Side-chain changes in a nanobody designed against a PAS domain S-box protein

The target was a PAS domain S-box protein from Nostocales, possibly one domain of it: MCLELEPSQNILQSGQNQTLKSVKIDAKILQSLQLMLRGDRVAFVELIECYLTETPRLVQDISTAITTQDAQTLLNTAHQLKSSSASVGAIALAQLCKVLEAQGCSSKLENSLELISQLYQEYEQVKTALEKELAKEIP

The starting nanobody, numbered sequentially like the target, was: EVQLVESGGGVVQPGGSLRLSCVASRITVSDEAMAWYRQTPGNQRDWLATIFEEGYTIYADSVKGRFTVSRDNAKNTVYLQMNSLRPEDTALYYCRDEYRDYWGQGTLVTVSS

Predicted complex (target, then binder):
């Protein structure tokens, strides 16, 4: 069902600042996550590490789905990565996943081949940024 | 039908700057994921930068820090600001609508002394 809409799209609205949307990780989202965890550094580190552990597989699965023209896998995996990326503040990657999700509703996955390079390169930049955030939590 | 028209290409010396424009018709650029690519002879198109409908941007490693994608919603135009240009940036530059798979015809950038 390609018409399923995610009602949480508005949770990605951080402050609308048309000149400052270049940061890899939205600090307000990370701060909100830390507050929700009551400042528990161990829980925060574990959530970020879980994301970094799972995401390489999701990125590979998306790439494989595009190259094998598996629209259902592309749709489902892009949706999953969109949600997890938004939760850690990787909003630009989440928006790329929204584009990939829309491509999964299409019978023309050849149009998605150009997005594979974007996906790998953006994830690597997100990974680097999150690793810097984890380094701040080391006493 | 959707049309994307690039302009602003030309000849520039190494270290110079250019700003490319992509004017769109029959779509609203602020509702799309708009991207820049380039192509050199004998090679596939290389992705450079994308600006999403909410204004977030992503960049290829090869151009991060030198190129900036932006848009002017009132003019329905996407820009690529290219700084610190190098001879290897010589290419045909295209904009693309990532949701709809529309491409412009390209604008040529030549970086040479």
């Amino acid at each position: 069902m390609c018409l399923e809409l995610e009602p949480s799209q508005n949770i990605l609205q951080s402050g609308q600042n048309q000149t400052l949307k270049s940061v890899k990780i939205d600090a307000k989202i990370l701060q909100s996550l830390q507050l929700m965890l009551r400042g528990d550094r161990v829980a925060f580190v574990e959530l970020i590490e879980c994301y970094l552990t799972e995401t390489p597989r999701l990125v590979q699965d998306i790439s494989t789905a595009i190259t094998t023209q598996d629209a259902q896998t592309l749709l489902n995996t892009a949706h999953q990565l969109k949600s997890s990326s938004a939760s850690v503040g990787a909003i630009a990657l989440a928006q790329l996943c929204k584009v990939l999700e829309a491509q999964g509703c299409s019978s023309k996955l050849e149009n998605s081949l150009e997005l594979i390079s974007q996906l790998y390169q953006e994830y690597e930049q997100v990974k680097t940024a999150l690793e810097k955030e984890l380094a701040k939590e080391i006493p | 039908e959707v049309q994307l028209v690039e302009s602003g290409g030309g000849v520039v010396q190494p270290g110079g700057s250019l700003r490319l424009s992509c004017v769109a018709s029959r779509i609203t650029v602020s509702d799309e994921a708009m991207a820049w690519y380039r192509q050199t002879p004998g090679n596939q198109r290389d992705w450079l930068a994308t600006i999403f409908e909410e204004g977030y941007t992503i960049y290829a490693d090869s151009v991060k820090g030198r190129f900036t994608v932006s848009r002017d919603n009132a003019k329905n135009t996407v820009y690529l600001q290219m700084n610190s240009l190098r001879p290897e940036d010589t290419a045909l530059y295209y904009c693309r609508d990532e949701y709809r798979d529309y491409w412009g015809q390209g604008t040529l950038v030549t970086v040479s002394s």

All structures and effects on binding were predicted by computer, not measured.

The first mutant, Thr57Trp in CDR2, was predicted to bind better than the starting design. Threonine had only grazed the target, whereas tryptophan lay against target Lys21 and Ser22 and made two hydrogen bonds to the Lys21 backbone. Binder Tyr56 and Tyr59 also gained contacts, suggesting that the large ring settled this stretch against the target loop. This mutant became the template.

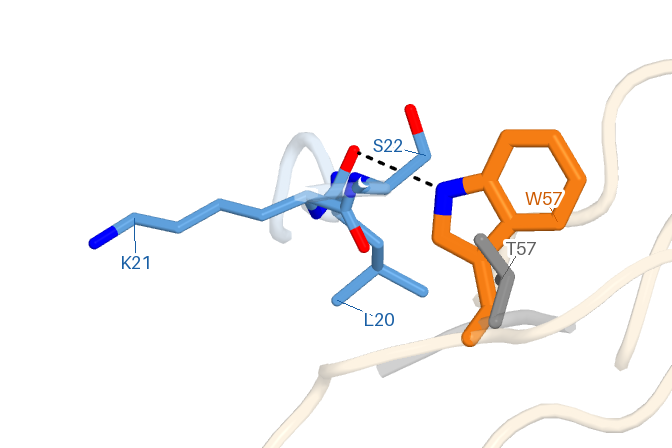
Thr57Trp beside target Leu20, Lys21 and Ser22, with the old side chain gray, the new one orange and the target's residues blue. Here and below, any dashes link polar atoms that lie close in one sampled model; the text follows the consensus of the predictions, so the two can differ.

Glu54Asp with Arg96Thr was predicted to be strongly deleterious. Binder Glu54 had hydrogen-bonded to target Gln95, while Arg96 in CDR3 had reached target Glu114 and the Asn111 backbone. Shorter side chains might not have spanned those gaps, but the mutant could not be placed reliably.

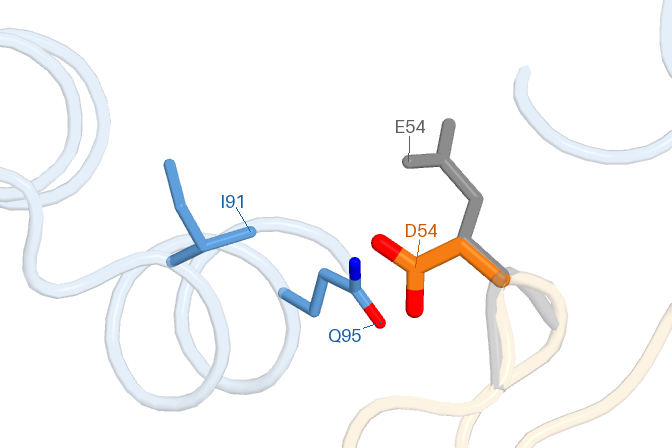
Glu54Asp near target Ile91 and Gln95, with the mutant overlaid on the template's pose.

Pairing Phe52Leu with Ile58His gave much lower predicted affinity. In the template, Phe52 covered Gln95, Leu96 and Val99 on a target helix, and Ile58 rested against target Glu122. No dependable complex emerged, so the role of each mutation was unclear.

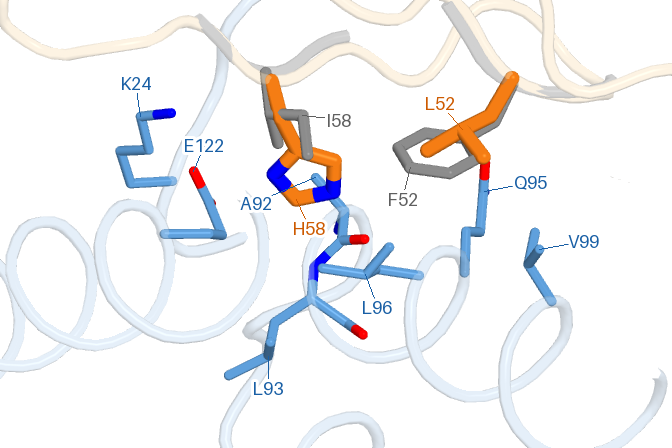
Ile58His and Phe52Leu overlaid on the template's pose, near target Gln95, Leu96, Val99 and Glu122.

Trp57Thr with Glu98Leu was predicted to bind far worse. Thr57 retained the hydrogen bonds to target Lys21 but lost the ring's packing. In CDR3, Leu98 met target Val99 and Leu115, yet its hydrocarbon side chain could not replace glutamate's hydrogen bond to target Gln118. The binder shifted, and either loss may have contributed.

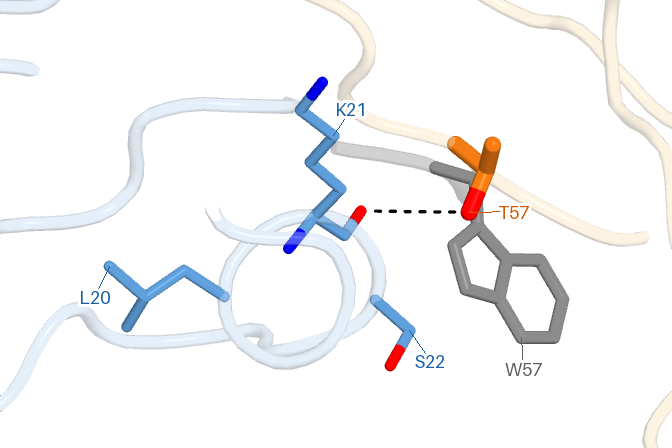
Trp57Thr beside target Leu20, Lys21 and Ser22.

Tyr56Trp, in CDR2, was predicted to be very damaging. Tryptophan still lay against target Ile91, Ala92 and Gln95, but lost tyrosine's contact with Lys21 and its hydrogen bond to Asp26. The pose moved, breaking the backbone pairing between binder Trp57 and target Lys21. The site probably suited the smaller ring and its hydroxyl.

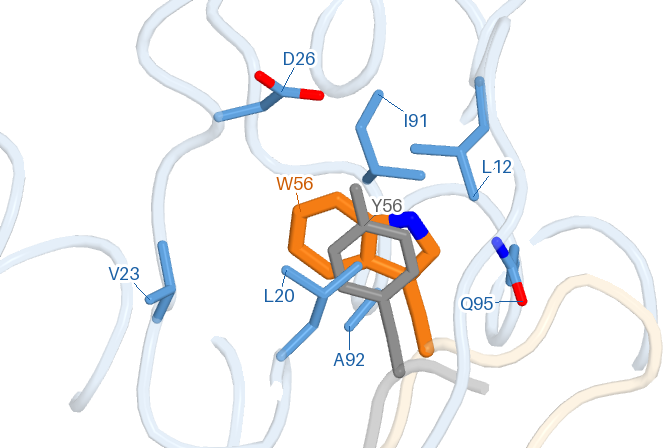
Tyr56Trp among target Asp26, Ile91, Ala92 and Gln95.

For Tyr59Trp with Tyr99Glu, predicted affinity was far lower. Trp59 kept a backbone hydrogen bond to target Gln125, but its packing moved from that residue to target Ser22. In CDR3, Tyr99 had covered target Val99 and Ala102, a nonpolar patch likely ill suited to a charge, and glutamate reached only Val99. The binder also shifted.

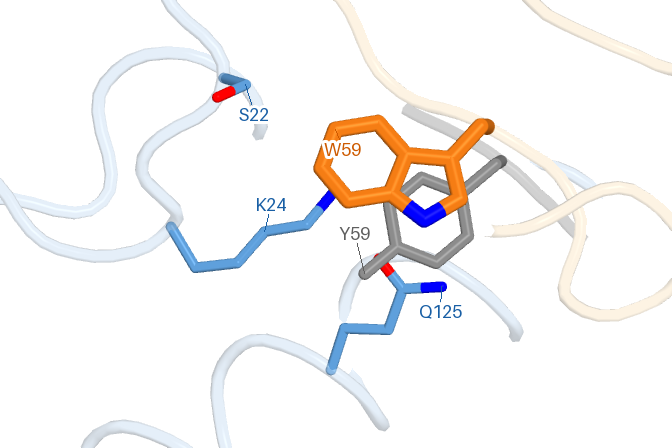
Tyr59Trp with target Ser22, Lys24 and Gln125.

Ile58Val was predicted to be highly deleterious, although it removed just one carbon. Isoleucine had leaned on target Glu122, and with valine there was no trustworthy pose. A close fit may have mattered here, but that single contact did not explain so large an effect.

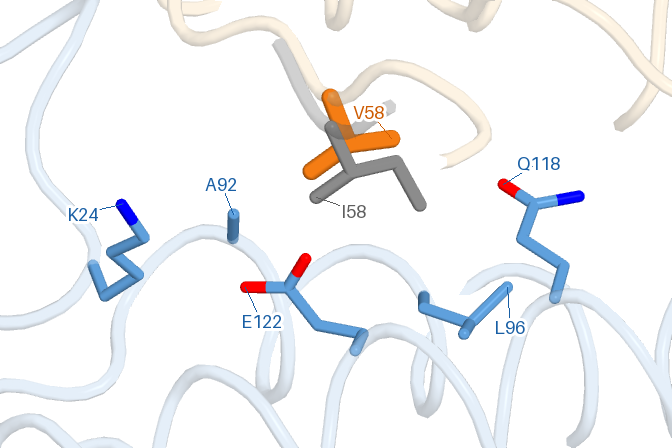
Ile58Val among target Lys24, Ala92, Leu96, Gln118 and Glu122.

On its own, Phe52Leu was predicted to bind much worse. The nanobody adopted a different pose, in which leucine touched target Gln95 and Lys98 and no longer covered Leu96 or Val99. The broad phenyl ring seemed to anchor CDR2 on this hydrophobic patch, and its loss could have sufficed to explain the earlier pairing with Ile58His.

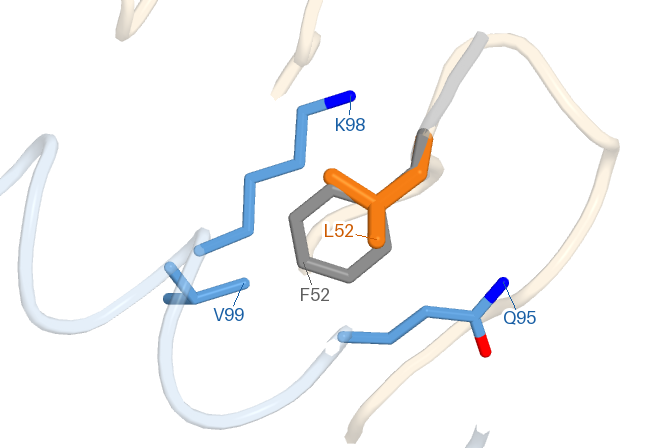
Phe52Leu near target Gln95, Lys98 and Val99, with the template overlaid on the new pose.

Combining Phe52Leu with Trp57Phe was predicted to be severely damaging. Leu52 again missed target Leu96 and Val99. Phe57 lay along target Leu20, Lys21 and Ser22 without the hydrogen bonds to Lys21, and binder Tyr56 lost its bond to target Asp26. Because Phe52Leu was costly alone, the effect of Trp57Phe remained uncertain.

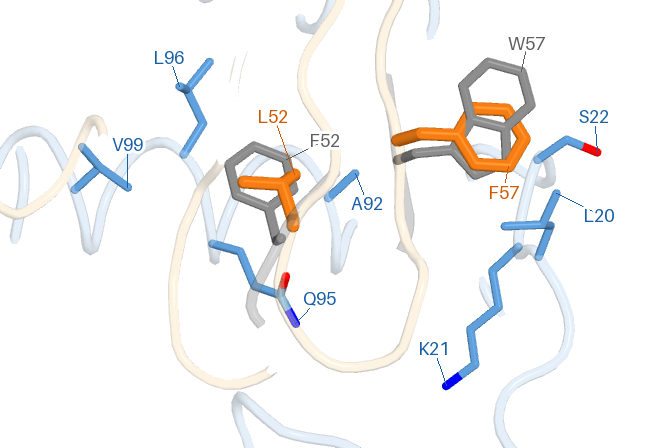
Trp57Phe and Phe52Leu with target Leu20, Lys21, Ser22, Gln95, Leu96 and Val99.

Gly55Lys with Tyr59Leu lowered predicted affinity sharply. Lysine reached target Gln16 from a position that had made little contact, but Leu59 gave up tyrosine's hold on target Lys24 and Gln125. As the binder moved, its Phe52 left target Val99 and its Trp57 lost the backbone pairing with target Lys21. The new contact apparently could not offset these losses.

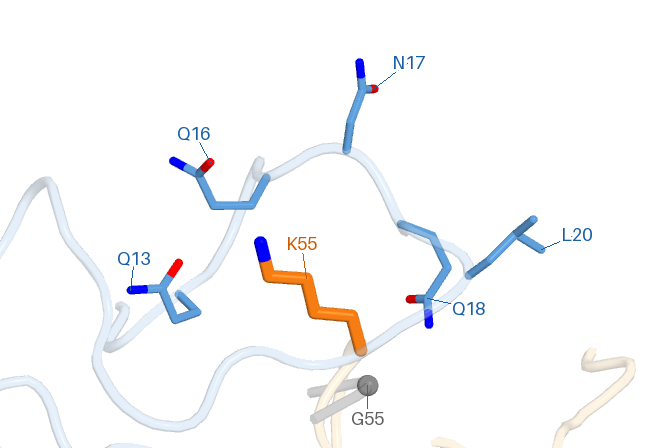
Gly55Lys near target Gln13, Gln16, Asn17, Gln18 and Leu20.

The mutant carrying Glu54Asp and Glu98Ile was predicted to bind far worse. Asp54 preserved the hydrogen bond to target Gln95. Ile98, however, lost glutamate's bonds to target Gln103 and Gln118 and its contact with Leu115. That pointed to position 98 as the likelier cause, though neither mutation was tested alone.

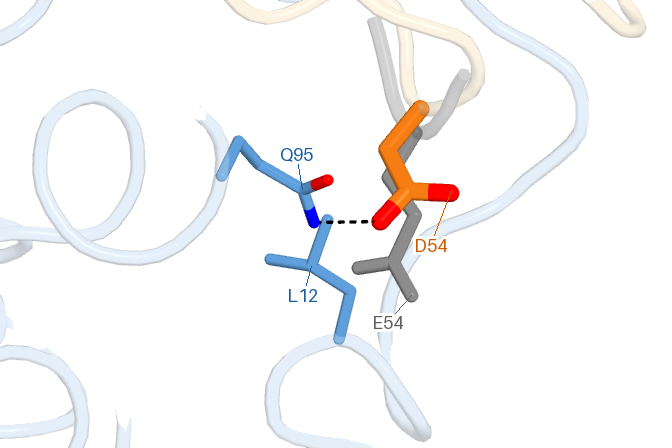
Glu54Asp beside target Leu12 and Gln95.

Asp31Tyr with Asp101Ser was predicted to be beneficial. In CDR1, Asp31 had scarcely reached the target, and tyrosine made no lasting contact. In CDR3, Ser101 rested on target Asn111 as aspartate had, while nearby binder Tyr99 gained a backbone hydrogen bond to target Gln103. A small, uncharged residue may have helped CDR3 settle, but the contacts did not show which mutation was responsible. Both joined Trp57 in the template.

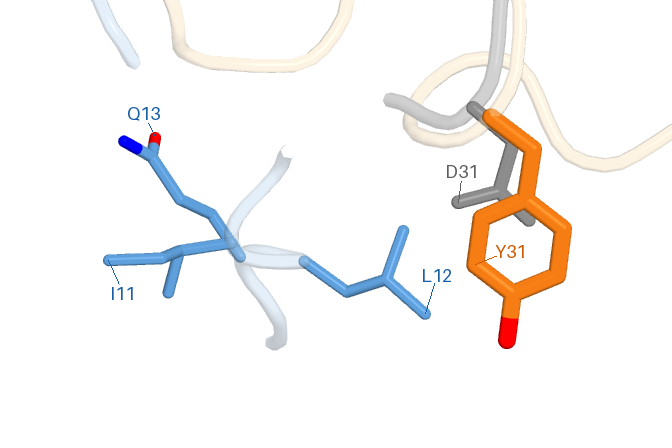
Asp31Tyr with target Ile11, Leu12 and Gln13.

Against this new template, Glu53Ile with Glu98Pro was predicted to be strongly deleterious. Isoleucine could not form Glu53's salt bridge to target Lys98, although binder Glu32 took up that partner. Proline kept the backbone bond to target Gln103 but lost Leu115 and Gln118. Binder Arg96, Tyr99 and Ser101 lost contacts too, suggesting a wider disturbance of CDR3.

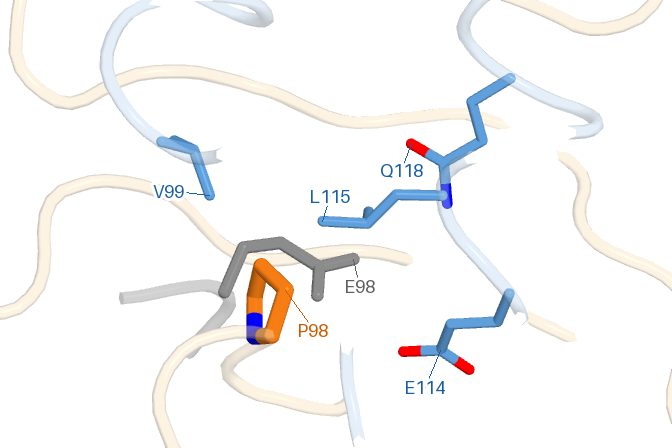
Glu98Pro among target Val99, Glu114, Leu115 and Gln118.

With Glu53Val and Gly55Asp, predicted affinity was much lower. Valine removed the salt bridge to target Lys98, and Asp55 only brushed target Asn17 and Lys21. The pose shifted, costing binder Phe52 and Tyr59 contacts. Either the missing charge pair or the loss of glycine's flexibility could have been responsible.

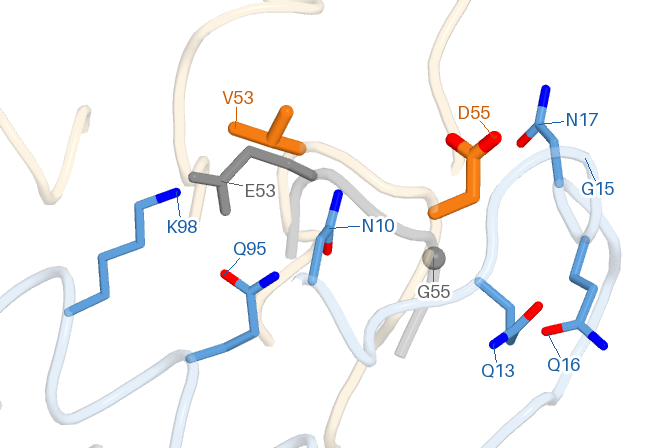
Glu53Val and Gly55Asp near target Gln16, Asn17, Gln95 and Lys98.

Glu98Met was predicted to be very damaging. Methionine touched target Val99 in place of glutamate's contacts with Gln103, Leu115 and Gln118. Binder Tyr37 and Thr50 also lost their hydrogen bonds to target Gln118. This single mutation suggested that the carboxylate supported a polar network around Gln118, consistent with the mutants containing leucine, isoleucine or proline here.

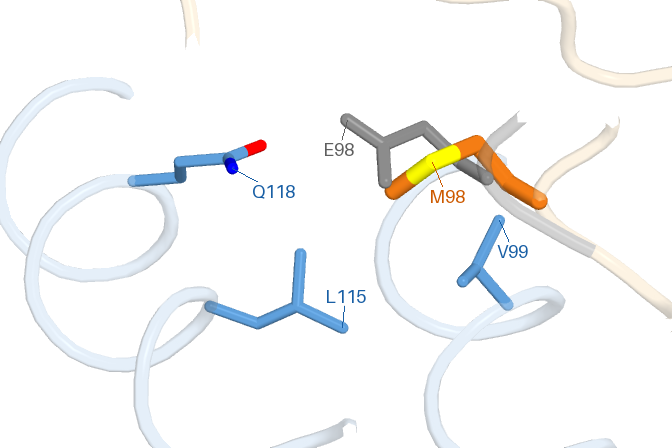
Glu98Met with target Val99, Leu115 and Gln118.

Phe52Trp together with Tyr59Leu was predicted to bind much worse. Trp52 hydrogen-bonded to the backbone of target Gln95 and still met Val99, but lost Leu96. Leu59 no longer held target Lys24 or Gln125, and the shifted binder lost the bond from its Thr50 to target Gln118. Leucine had disengaged in both mutants containing Tyr59Leu, so tryptophan could not be blamed separately.

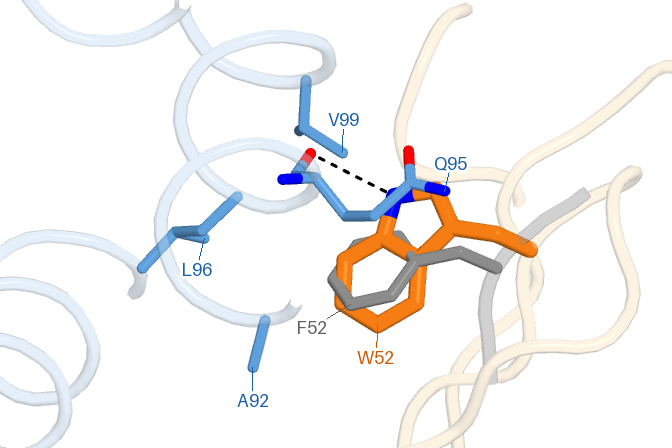
Phe52Trp against target Ala92, Gln95, Leu96 and Val99.

The best design carried Asp31Tyr, Thr57Trp and Asp101Ser, had a confidently modelled interface, and was predicted to bind far better than the start: EVQLVESGGGVVQPGGSLRLSCVASRITVSYEAMAWYRQTPGNQRDWLATIFEEGYWIYADSVKGRFTVSRDNAKNTVYLQMNSLRPEDTALYYCRDEYRSYWGQGTLVTVSS

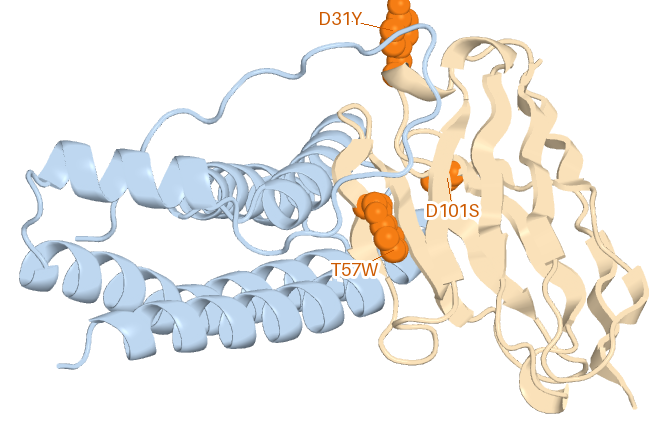
The final complex, with the target pale blue, the binder pale orange and the side chains from Asp31Tyr, Thr57Trp and Asp101Ser as orange spheres.

Overall, the predictions favored a binder with an aromatic, closely fitted CDR2. Phe52 covered target Leu96 and Val99, Tyr56 lay on target Ile91 and Ala92, and Trp57 followed the target loop at Lys21 and Ser22. Ile58 met target Glu122, and Tyr59 bridged target Lys24 and Gln125. Polar groups appeared to matter too, especially Glu98, which joined binder Tyr37 and Thr50 in hydrogen bonding to target Gln118. Paired mutations gave less direct support for an acidic residue at 53 facing target Lys98, a long arginine at 96, an aromatic ring at 99, and Tyr31 with Ser101 in place of two aspartates. The predictions disfavored nonpolar replacements for Glu98, and even conservative changes of size in CDR2, namely leucine at 52, tryptophan at 56 and valine at 58.